The target was a DUF2383 domain-containing protein from Flavobacteriaceae, with this sequence: METFSEEAEIKLNELIEKAIDAEKGFIKASIHVDNPKLKTFFNEKVIERNGYITELRDLLLTQGLDLEDDDDGRLSGILNRVWIDTKALFSLDSDESILEQVREGEKEAIKDYDEILNNHELNPDLRAMLLKQRDAIQASSNKIDYLEHID

The starting binder was an antibody Fv, numbered sequentially along each chain: VH: QVQLVQSGGGVVQPRRSLRLSCAASGFTFSKDLMHWVRQAPGKGLEWVAVIGRLESIKYYADSVKGRFTVSRDNSKNTLYLQMNSLRAEDTSVYYCARNPRPKRRRGSRLGPLDTWGQGTLVTVSS VL: QPVLTQPPSASGSPGQRVTISCSGSSSNIGRNYVNWYQQLPGTAPKLLIYSNNKRPSGVPDRFSGSKSGTSASLAISGLQSEDEAVYYCAARDSSLNGHVVFGGGTKLTVL

Here is the predicted structure of the unmutated complex.
Amino acid sequence: METFSEEAEIKLNELIEKAIDAEKGFIKASIHVDNPKLKTFFNEKVIERNGYITELRDLLLTQGLDLEDDDDGRLSGILNRVWIDTKALFSLDSDESILEQVREGEKEAIKDYDEILNNHELNPDLRAMLLKQRDAIQASSNKIDYLEHID
Amino acid sequence: QVQLVQSGGGVVQPRRSLRLSCAASGFTFSKDLMHWVRQAPGKGLEWVAVIGRLESIKYYADSVKGRFTVSRDNSKNTLYLQMNSLRAEDTSVYYCARNPRPKRRRGSRLGPLDTWGQGTLVTVSS
Amino acid sequence: QPVLTQPPSASGSPGQRVTISCSGSSSNIGRNYVNWYQQLPGTAPKLLIYSNNKRPSGVPDRFSGSKSGTSASLAISGLQSEDEAVYYCAARDSSLNGHVVFGGGTKLTVL
Repeated sequence: METFSEEAEIKLNELIEKAIDAEKGFIKASIHVDNPKLKTFFNEKVIERNGYITELRDLLLTQGLDLEDDDDGRLSGILNRVWIDTKALFSLDSDESILEQVREGEKEAIKDYDEILNNHELNPDLRAMLLKQRDAIQASSNKIDYLEHID
Repeated sequence: QVQLVQSGGGVVQPRRSLRLSCAASGFTFSKDLMHWVRQAPGKGLEWVAVIGRLESIKYYADSVKGRFTVSRDNSKNTLYLQMNSLRAEDTSVYYCARNPRPKRRRGSRLGPLDTWGQGTLVTVSS
Repeated sequence: QPVLTQPPSASGSPGQRVTISCSGSSSNIGRNYVNWYQQLPGTAPKLLIYSNNKRPSGVPDRFSGSKSGTSASLAISGLQSEDEAVYYCAARDSSLNGHVVFGGGTKLTVL
């Protein structure tokens, strides 16, 4: 029944905020790409990321690991970096370049999951959830790499 | 109007099973966490279980862990409590209760049980 | 044994002010919002106070809540006969996964 360090709580809440921003990035990618298969792929990622956000949020809230938002923007300042830069997506003019930007964001997401998994003690439910989500993101990232190298 | 209507109670022998239902209306059921709370005759409130908006998050009081299973069907707006291996001490009025949806982007503590069902009596006696 | 401690009873005359205490620990009241529930005889509990001191729509302003450290208090001013009920404090306990802990309840009698 051990609670986490304050640093772990901050990083878990940062992960949620980055996942919300990534969901928005996938929506924009789905609109911006021309290839219907890529539109479908990104729309599937939107649904998948929404599920991860919901699961993780409900877990953290039930375990008391969420942080209260405050007026000085503590979470805002921590989350100035995002996994998928939606402004950069608007400047891209090919499906290949959009897919590459998304692939780099997914690599950063995996790094953030791994940082938490490797550097903090987690209760078993949280560890299992993070690992499941991390593995799904890795599988999706492998598919992106594959799509870039076929044809 | 937000409403939770319960069913499925009754008198049952020890070691038997019952399933309680809680039908929701007047709100977007899939967006809220749900709880079960019970009250033994003449006693106070005892929390039983919580289920997240998806079925991946479920927690139970120690007194029912391994015997009770909470579940939900978001397409039918219905919450369930499967009660197995019932004991005399499980005799209670069982309430379902809504835990309003958490804010997506801002951190918040777990909110209140803002809407309660009417209660369902379960009596376990030989 | 309820995790949160409340007096088992309280009383007051109409028009008076009564307070109901609720004592917990650092893992529940100390870290989490306190909610209060009113249970009228023969009915389901009803949310009375949430997030320590907030009233849902339809709850009169003569009901108020406060929290300090690991303790909480419900105050009822202008006591009325319909306030006769059992009052429960509740909070989540951060040392327990997903658990909500309740006080034992305080039976309020209006004299």

Every structure and binding outcome here was estimated computationally, and none has been measured.

The first variant was heavy D32→Y in CDR-H1, where the aspartate had no steady contact with the target. It was predicted to bind far better, and the edit was kept. The tyrosine had no steady contact either, but heavy L33 now rested against target L61, and the backbone of heavy G107 hydrogen-bonded to target D66. The benefit was probably indirect, perhaps from shedding a negative charge near an acidic target.

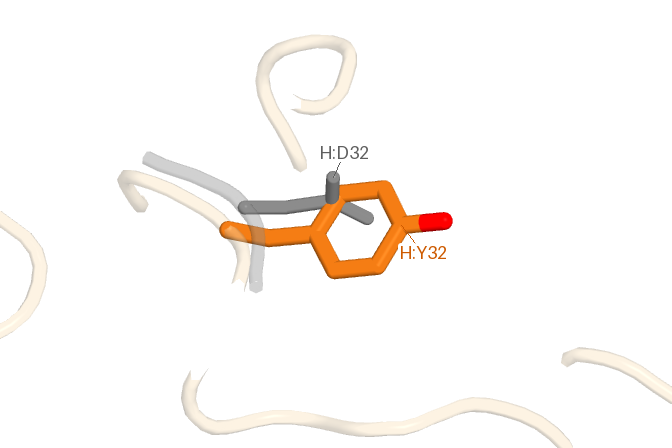
Heavy D32→Y, with the old side chain gray and the new one orange; target residues, blue in close-ups, are too distant to appear. Here and below, any dashes link polar atoms that lie close in one sampled model; the text goes by what most predictions agree on, which may be fewer bonds.

Next came heavy S56→R + I57→S + R106→M. Heavy S56 had hydrogen-bonded to target E55, and heavy I57 had leaned on target L59 and M129. Heavy R106 had formed a salt bridge with target E17 and lain against L67, E68, D69 and L75. This variant came out far behind in the prediction. The model could not place it confidently. Losing hydrophobic packing along with a salt bridge may have been responsible, but no single edit could be blamed.

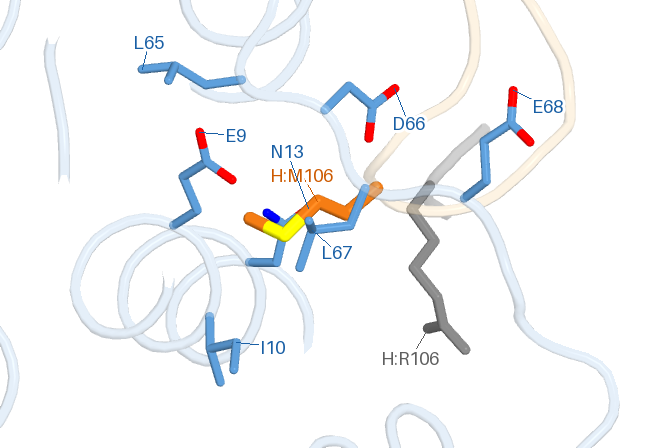
Heavy R106→M laid onto the earlier pose, with target residues including N13, D66, L67 and E68.

Light Y33→N replaced a CDR-L1 tyrosine that hydrogen-bonded to target E68. The edit was predicted to be neutral and was not kept. The asparagine only grazed E68. Heavy S108 and L110 gained packing against target L61 and T62, respectively, while heavy P102 lost L61 and heavy G107 lost its bond to target D66. Plausibly, the gains and losses cancelled.

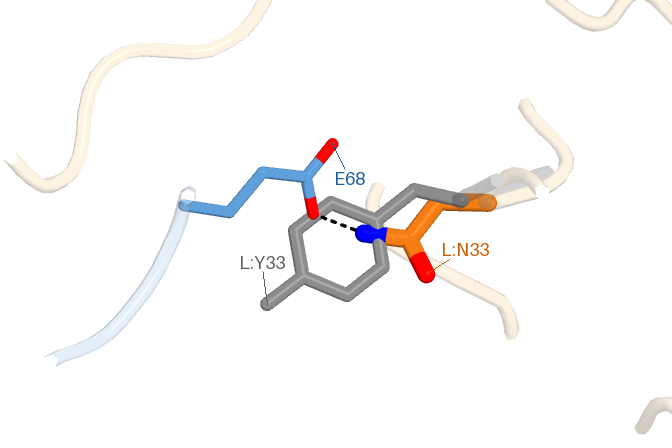
Light Y33→N beside target E68.

Then came heavy G52→H + G107→K + S108→N. Heavy G52 had just brushed target D58. In CDR-H3, the backbones of heavy G107 and S108 had bonded to target D66, and G107 also to the backbone of target L67. By the model, this variant was far less likely to bind. No reliable pose emerged. Possibly a large side chain could not fit where one of the glycines had been.

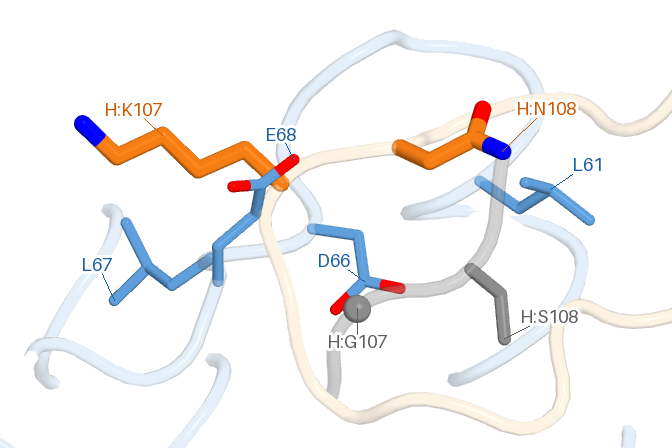
Heavy G107→K + S108→N laid onto the earlier pose, with target L61, D66, L67 and E68.

Heavy P112→I changed a CDR-H3 proline with no lasting target contact. It was predicted to bind better and became the best design so far. The isoleucine made no lasting contact either, but the pose shifted. Heavy R53 gained a salt bridge to target E68, heavy P102 packed against that glutamate, and heavy Y59 gained packing on target L59 while losing its bond to Q63. Heavy R104 let go of target E23 and R57. Removing proline's backbone constraint may have let the loop settle differently.

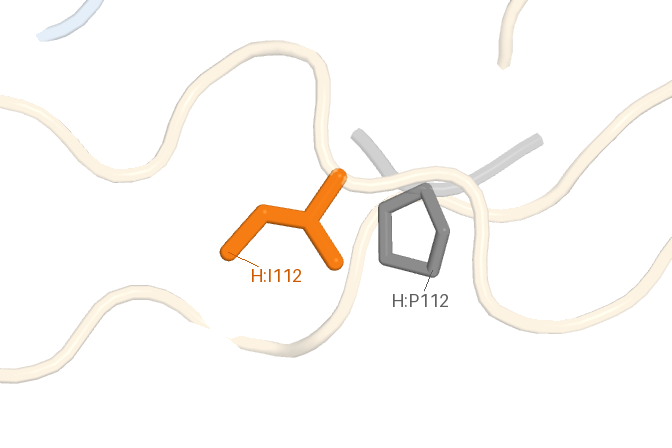
Heavy P112→I, with no target residue near enough to draw.

Heavy R105→Q altered an arginine that, in this pose, only skimmed target D66. The predicted effect was neutral, and the arginine stayed. Glutamine skimmed D66 too, which suggested that the charge was contributing little in this design.

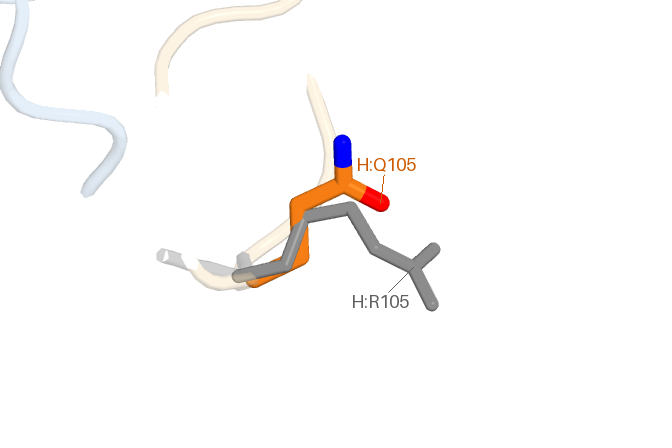
Heavy R105→Q, with no target residue in drawing range.

Light Y33→G changed the CDR-L1 tyrosine, which by now had no steady target contact. This edit was predicted to be harmful. Glycine made no contact either, and heavy R104 lost its backbone-to-backbone bond with target E68. Since asparagine had been tolerated, albeit in an earlier design, the trouble may have been glycine's flexibility or its lack of any side chain to support neighbouring loops.

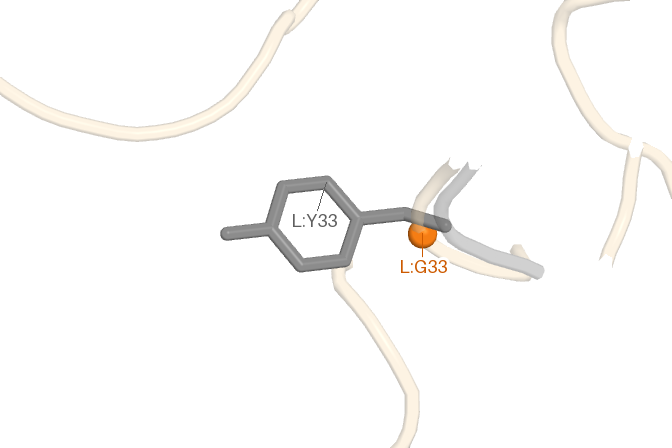
Light Y33→G, with no target residue close enough to show.

The next variant combined heavy I57→L + heavy R104→K + light N97→V. The isoleucine had packed against target D58, L59 and M129. The arginine had hydrogen-bonded to target N13 and the backbone of L67 and E68, and the asparagine to target N123 and D125. The prediction put this variant far behind. Leucine missed M129, lysine merely rested on E68, and valine only brushed target T62 and Q63. Heavy R53 also lost its bridge to E68. Even the conservative edits apparently lacked the shape or hydrogen-bonding reach of the originals, though their separate costs were unknown.

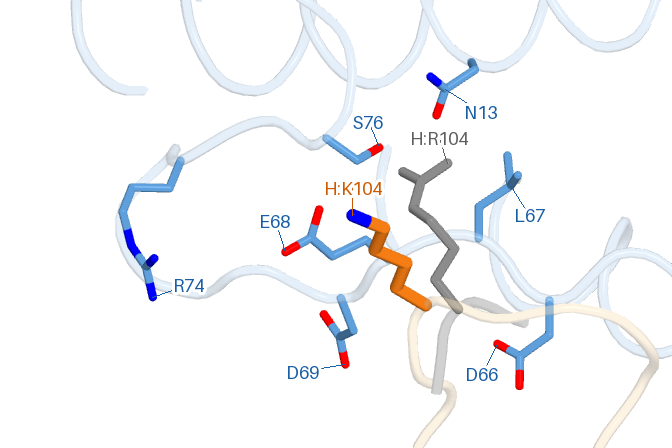
Heavy R104→K among target residues including N13, L67 and E68.

In heavy Y59→S + R104→Q + G107→N, the same arginine changed alongside a glycine lying lightly against target G64 and D66, and a tyrosine that covered target L59 and T62 and bonded to D125. The combination was predicted to bind far worse. With no dependable pose, the cause stayed uncertain, but serine could hardly replace an aromatic ring's packing, and glutamine gave up a positive charge beside an acidic loop.

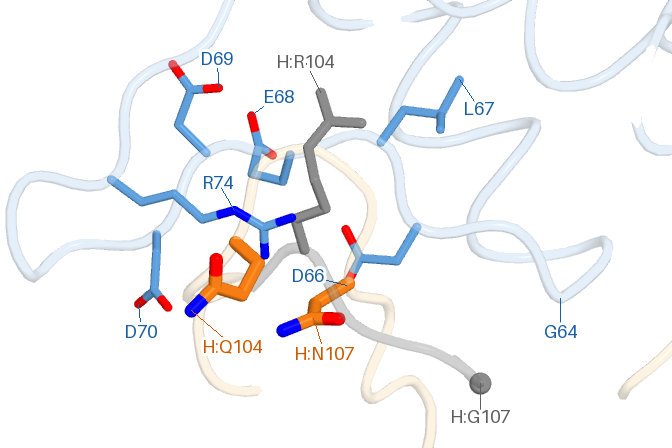
Heavy R104→Q + G107→N laid onto the earlier pose, with target residues including G64, D66, L67 and E68.

Heavy E55→G + R101→K + S108→N followed. The glutamate had no regular target contact, the arginine had grazed target D71, and the serine had packed against target L61 and G64 while bonding to the L61 backbone. This variant came out ahead in the prediction, and all three edits were carried forward. Asparagine kept the L61 contacts, while the glycine and lysine had no steady partners. Heavy K103 gained a salt bridge to target D71, and heavy R104 and R105 settled against target L75 and D70. Heavy R104 lost its backbone bond to target E68, and light N97 its bond to target D125. Removing another acidic residue may have helped, but that edit was not tested alone.

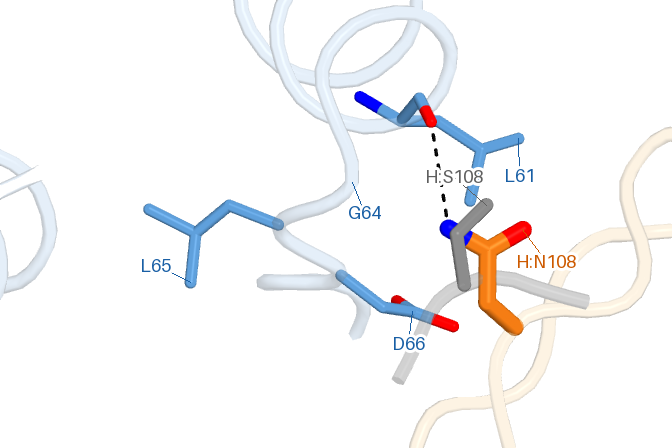
Heavy S108→N with target L61, G64, L65 and D66.

Heavy G52→A + L54→T + R104→T changed a glycine just touching target D58, a leucine against target G51 and T54, and the arginine now on target L75. Binding became far less likely, by the model. The pose shifted, with alanine and the CDR-H2 threonine both engaging D58 and the CDR-H3 threonine scarcely reaching target D66. Heavy L33 lost D58, and heavy R53 lost target T54 and E68. The new contacts seemed to displace more useful ones.

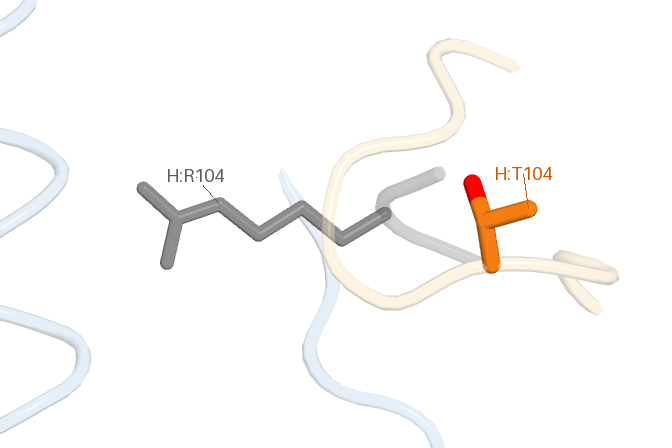
Heavy R104→T, with the old binder laid onto the new pose and no target residue near enough to draw.

Heavy I57→A shortened the side chain lying against target L59 and M129. On its own, this edit was predicted to be strongly deleterious. Alanine touched target D58 and L59 but not M129, and the pose moved, breaking the bond from heavy Y59 to target D125 and the bridge from heavy R53 to target E68. Isoleucine's bulk probably held CDR-H2 in register on this hydrophobic patch.

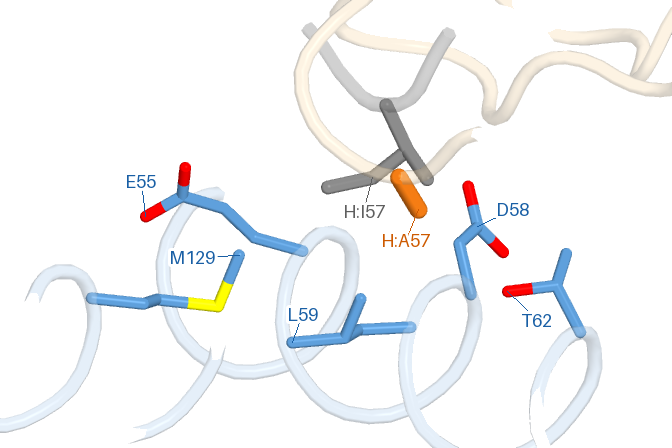
Heavy I57→A with target E55, D58, L59, T62 and M129.

Next was heavy R53→H + heavy R104→Q + light R92→N. These arginines had, respectively, formed salt bridges with target D58 and E68, rested on target L75, and bonded to the backbone of target T62. The variant was predicted to bind far worse. Histidine still packed against target T54 and D58 and hydrogen-bonded to D58, but made no salt bridge. Glutamine only brushed E68, asparagine only brushed T62, and heavy K103 lost its bridge to target D71. The combined loss of charge and reach likely suited this acidic surface poorly.

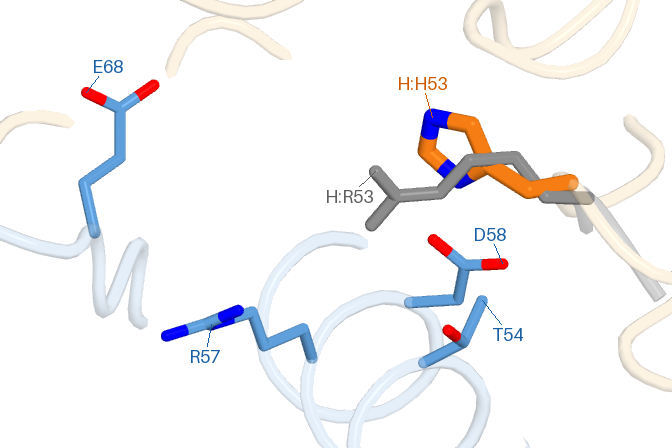
Heavy R53→H with target T54, R57, D58 and E68.

Heavy S56→V + I57→K + G107→K replaced the serine bonded to target E55, the isoleucine on target L59 and M129, and the glycine grazing target D66. In the prediction it fell far behind, and it could not be placed with confidence. A charge on the hydrophobic patch was one plausible cause, as were the lost hydroxyl and the added bulk in CDR-H3.

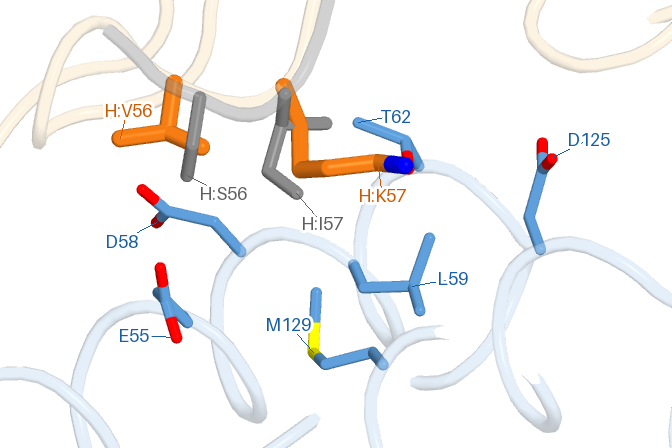
Heavy S56→V + I57→K with target E55, D58, L59, T62, D125 and M129.

Heavy S56→P + Y59→W + R105→F changed that serine again, the tyrosine contacting target L59, T62 and D125, and an arginine now salt-bridged to target D70. Together, the edits were predicted to be harmful. Proline touched target E55 without a hydrogen bond, tryptophan packed against and bonded to T62 but lost L59 and D125, and phenylalanine held D70 only through its backbone. Heavy P102 lost its packing, and heavy K103 its salt bridge. The more hydrophobic side chains apparently did not repay the lost polar contacts.

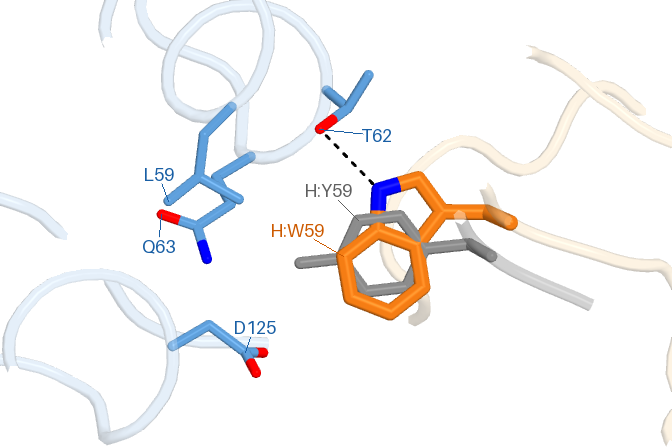
Heavy Y59→W with target L59, T62, Q63 and D125.

The best design overall carried heavy D32→Y + E55→G + R101→K + S108→N + P112→I. It had a confidently modelled interface and was predicted to bind far better than the start.

Its sequence was: VH: QVQLVQSGGGVVQPRRSLRLSCAASGFTFSKYLMHWVRQAPGKGLEWVAVIGRLGSIKYYADSVKGRFTVSRDNSKNTLYLQMNSLRAEDTSVYYCARNPKPKRRRGNRLGILDTWGQGTLVTVSS VL: QPVLTQPPSASGSPGQRVTISCSGSSSNIGRNYVNWYQQLPGTAPKLLIYSNNKRPSGVPDRFSGSKSGTSASLAISGLQSEDEAVYYCAARDSSLNGHVVFGGGTKLTVL

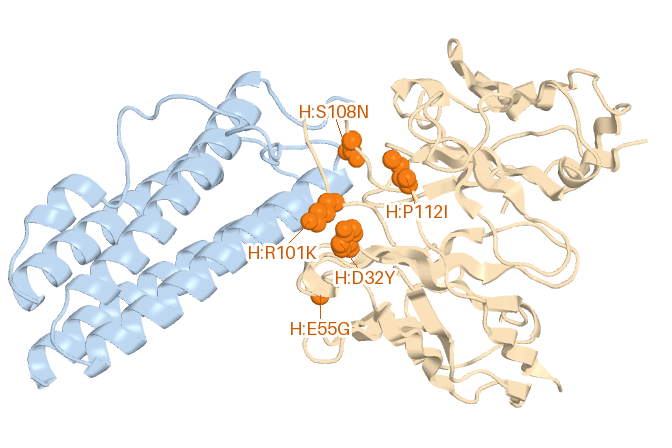
The whole final complex, with the target pale blue, the binder pale orange and side chains that differ from the start as orange spheres.

So what did this target want? The predictions favored hydrophobic packing along its helix, with heavy I57 on target L59 and M129, heavy L54 on target G51 and T54, and heavy L33, P102 and L110 around target L61. Heavy Y59 supplied both a ring for target L59 and T62 and a hydrogen bond to D125. Of these, isoleucine at heavy 57 had the clearest support, from an edit made alone.

Around that core, they favored long, positive side chains facing acids: heavy R53 at target D58 and E68, and heavy K103 at target D71. Heavy R105 bridged to target D70, though it had been dispensable earlier. Small polar residues at heavy 56 and 108 bonded to target E55 and the L61 backbone, while light R92 and G98 held the backbone of target T62.

The predictions disfavored replacing heavy I57 or putting glycine at light 33. Variants that replaced heavy R104 or enlarged heavy G52 or G107 also fell behind, although always alongside other edits. The predicted gains came from keeping the contact core and changing its surroundings, in variants that removed an acidic side chain or a proline with no steady target contact of its own.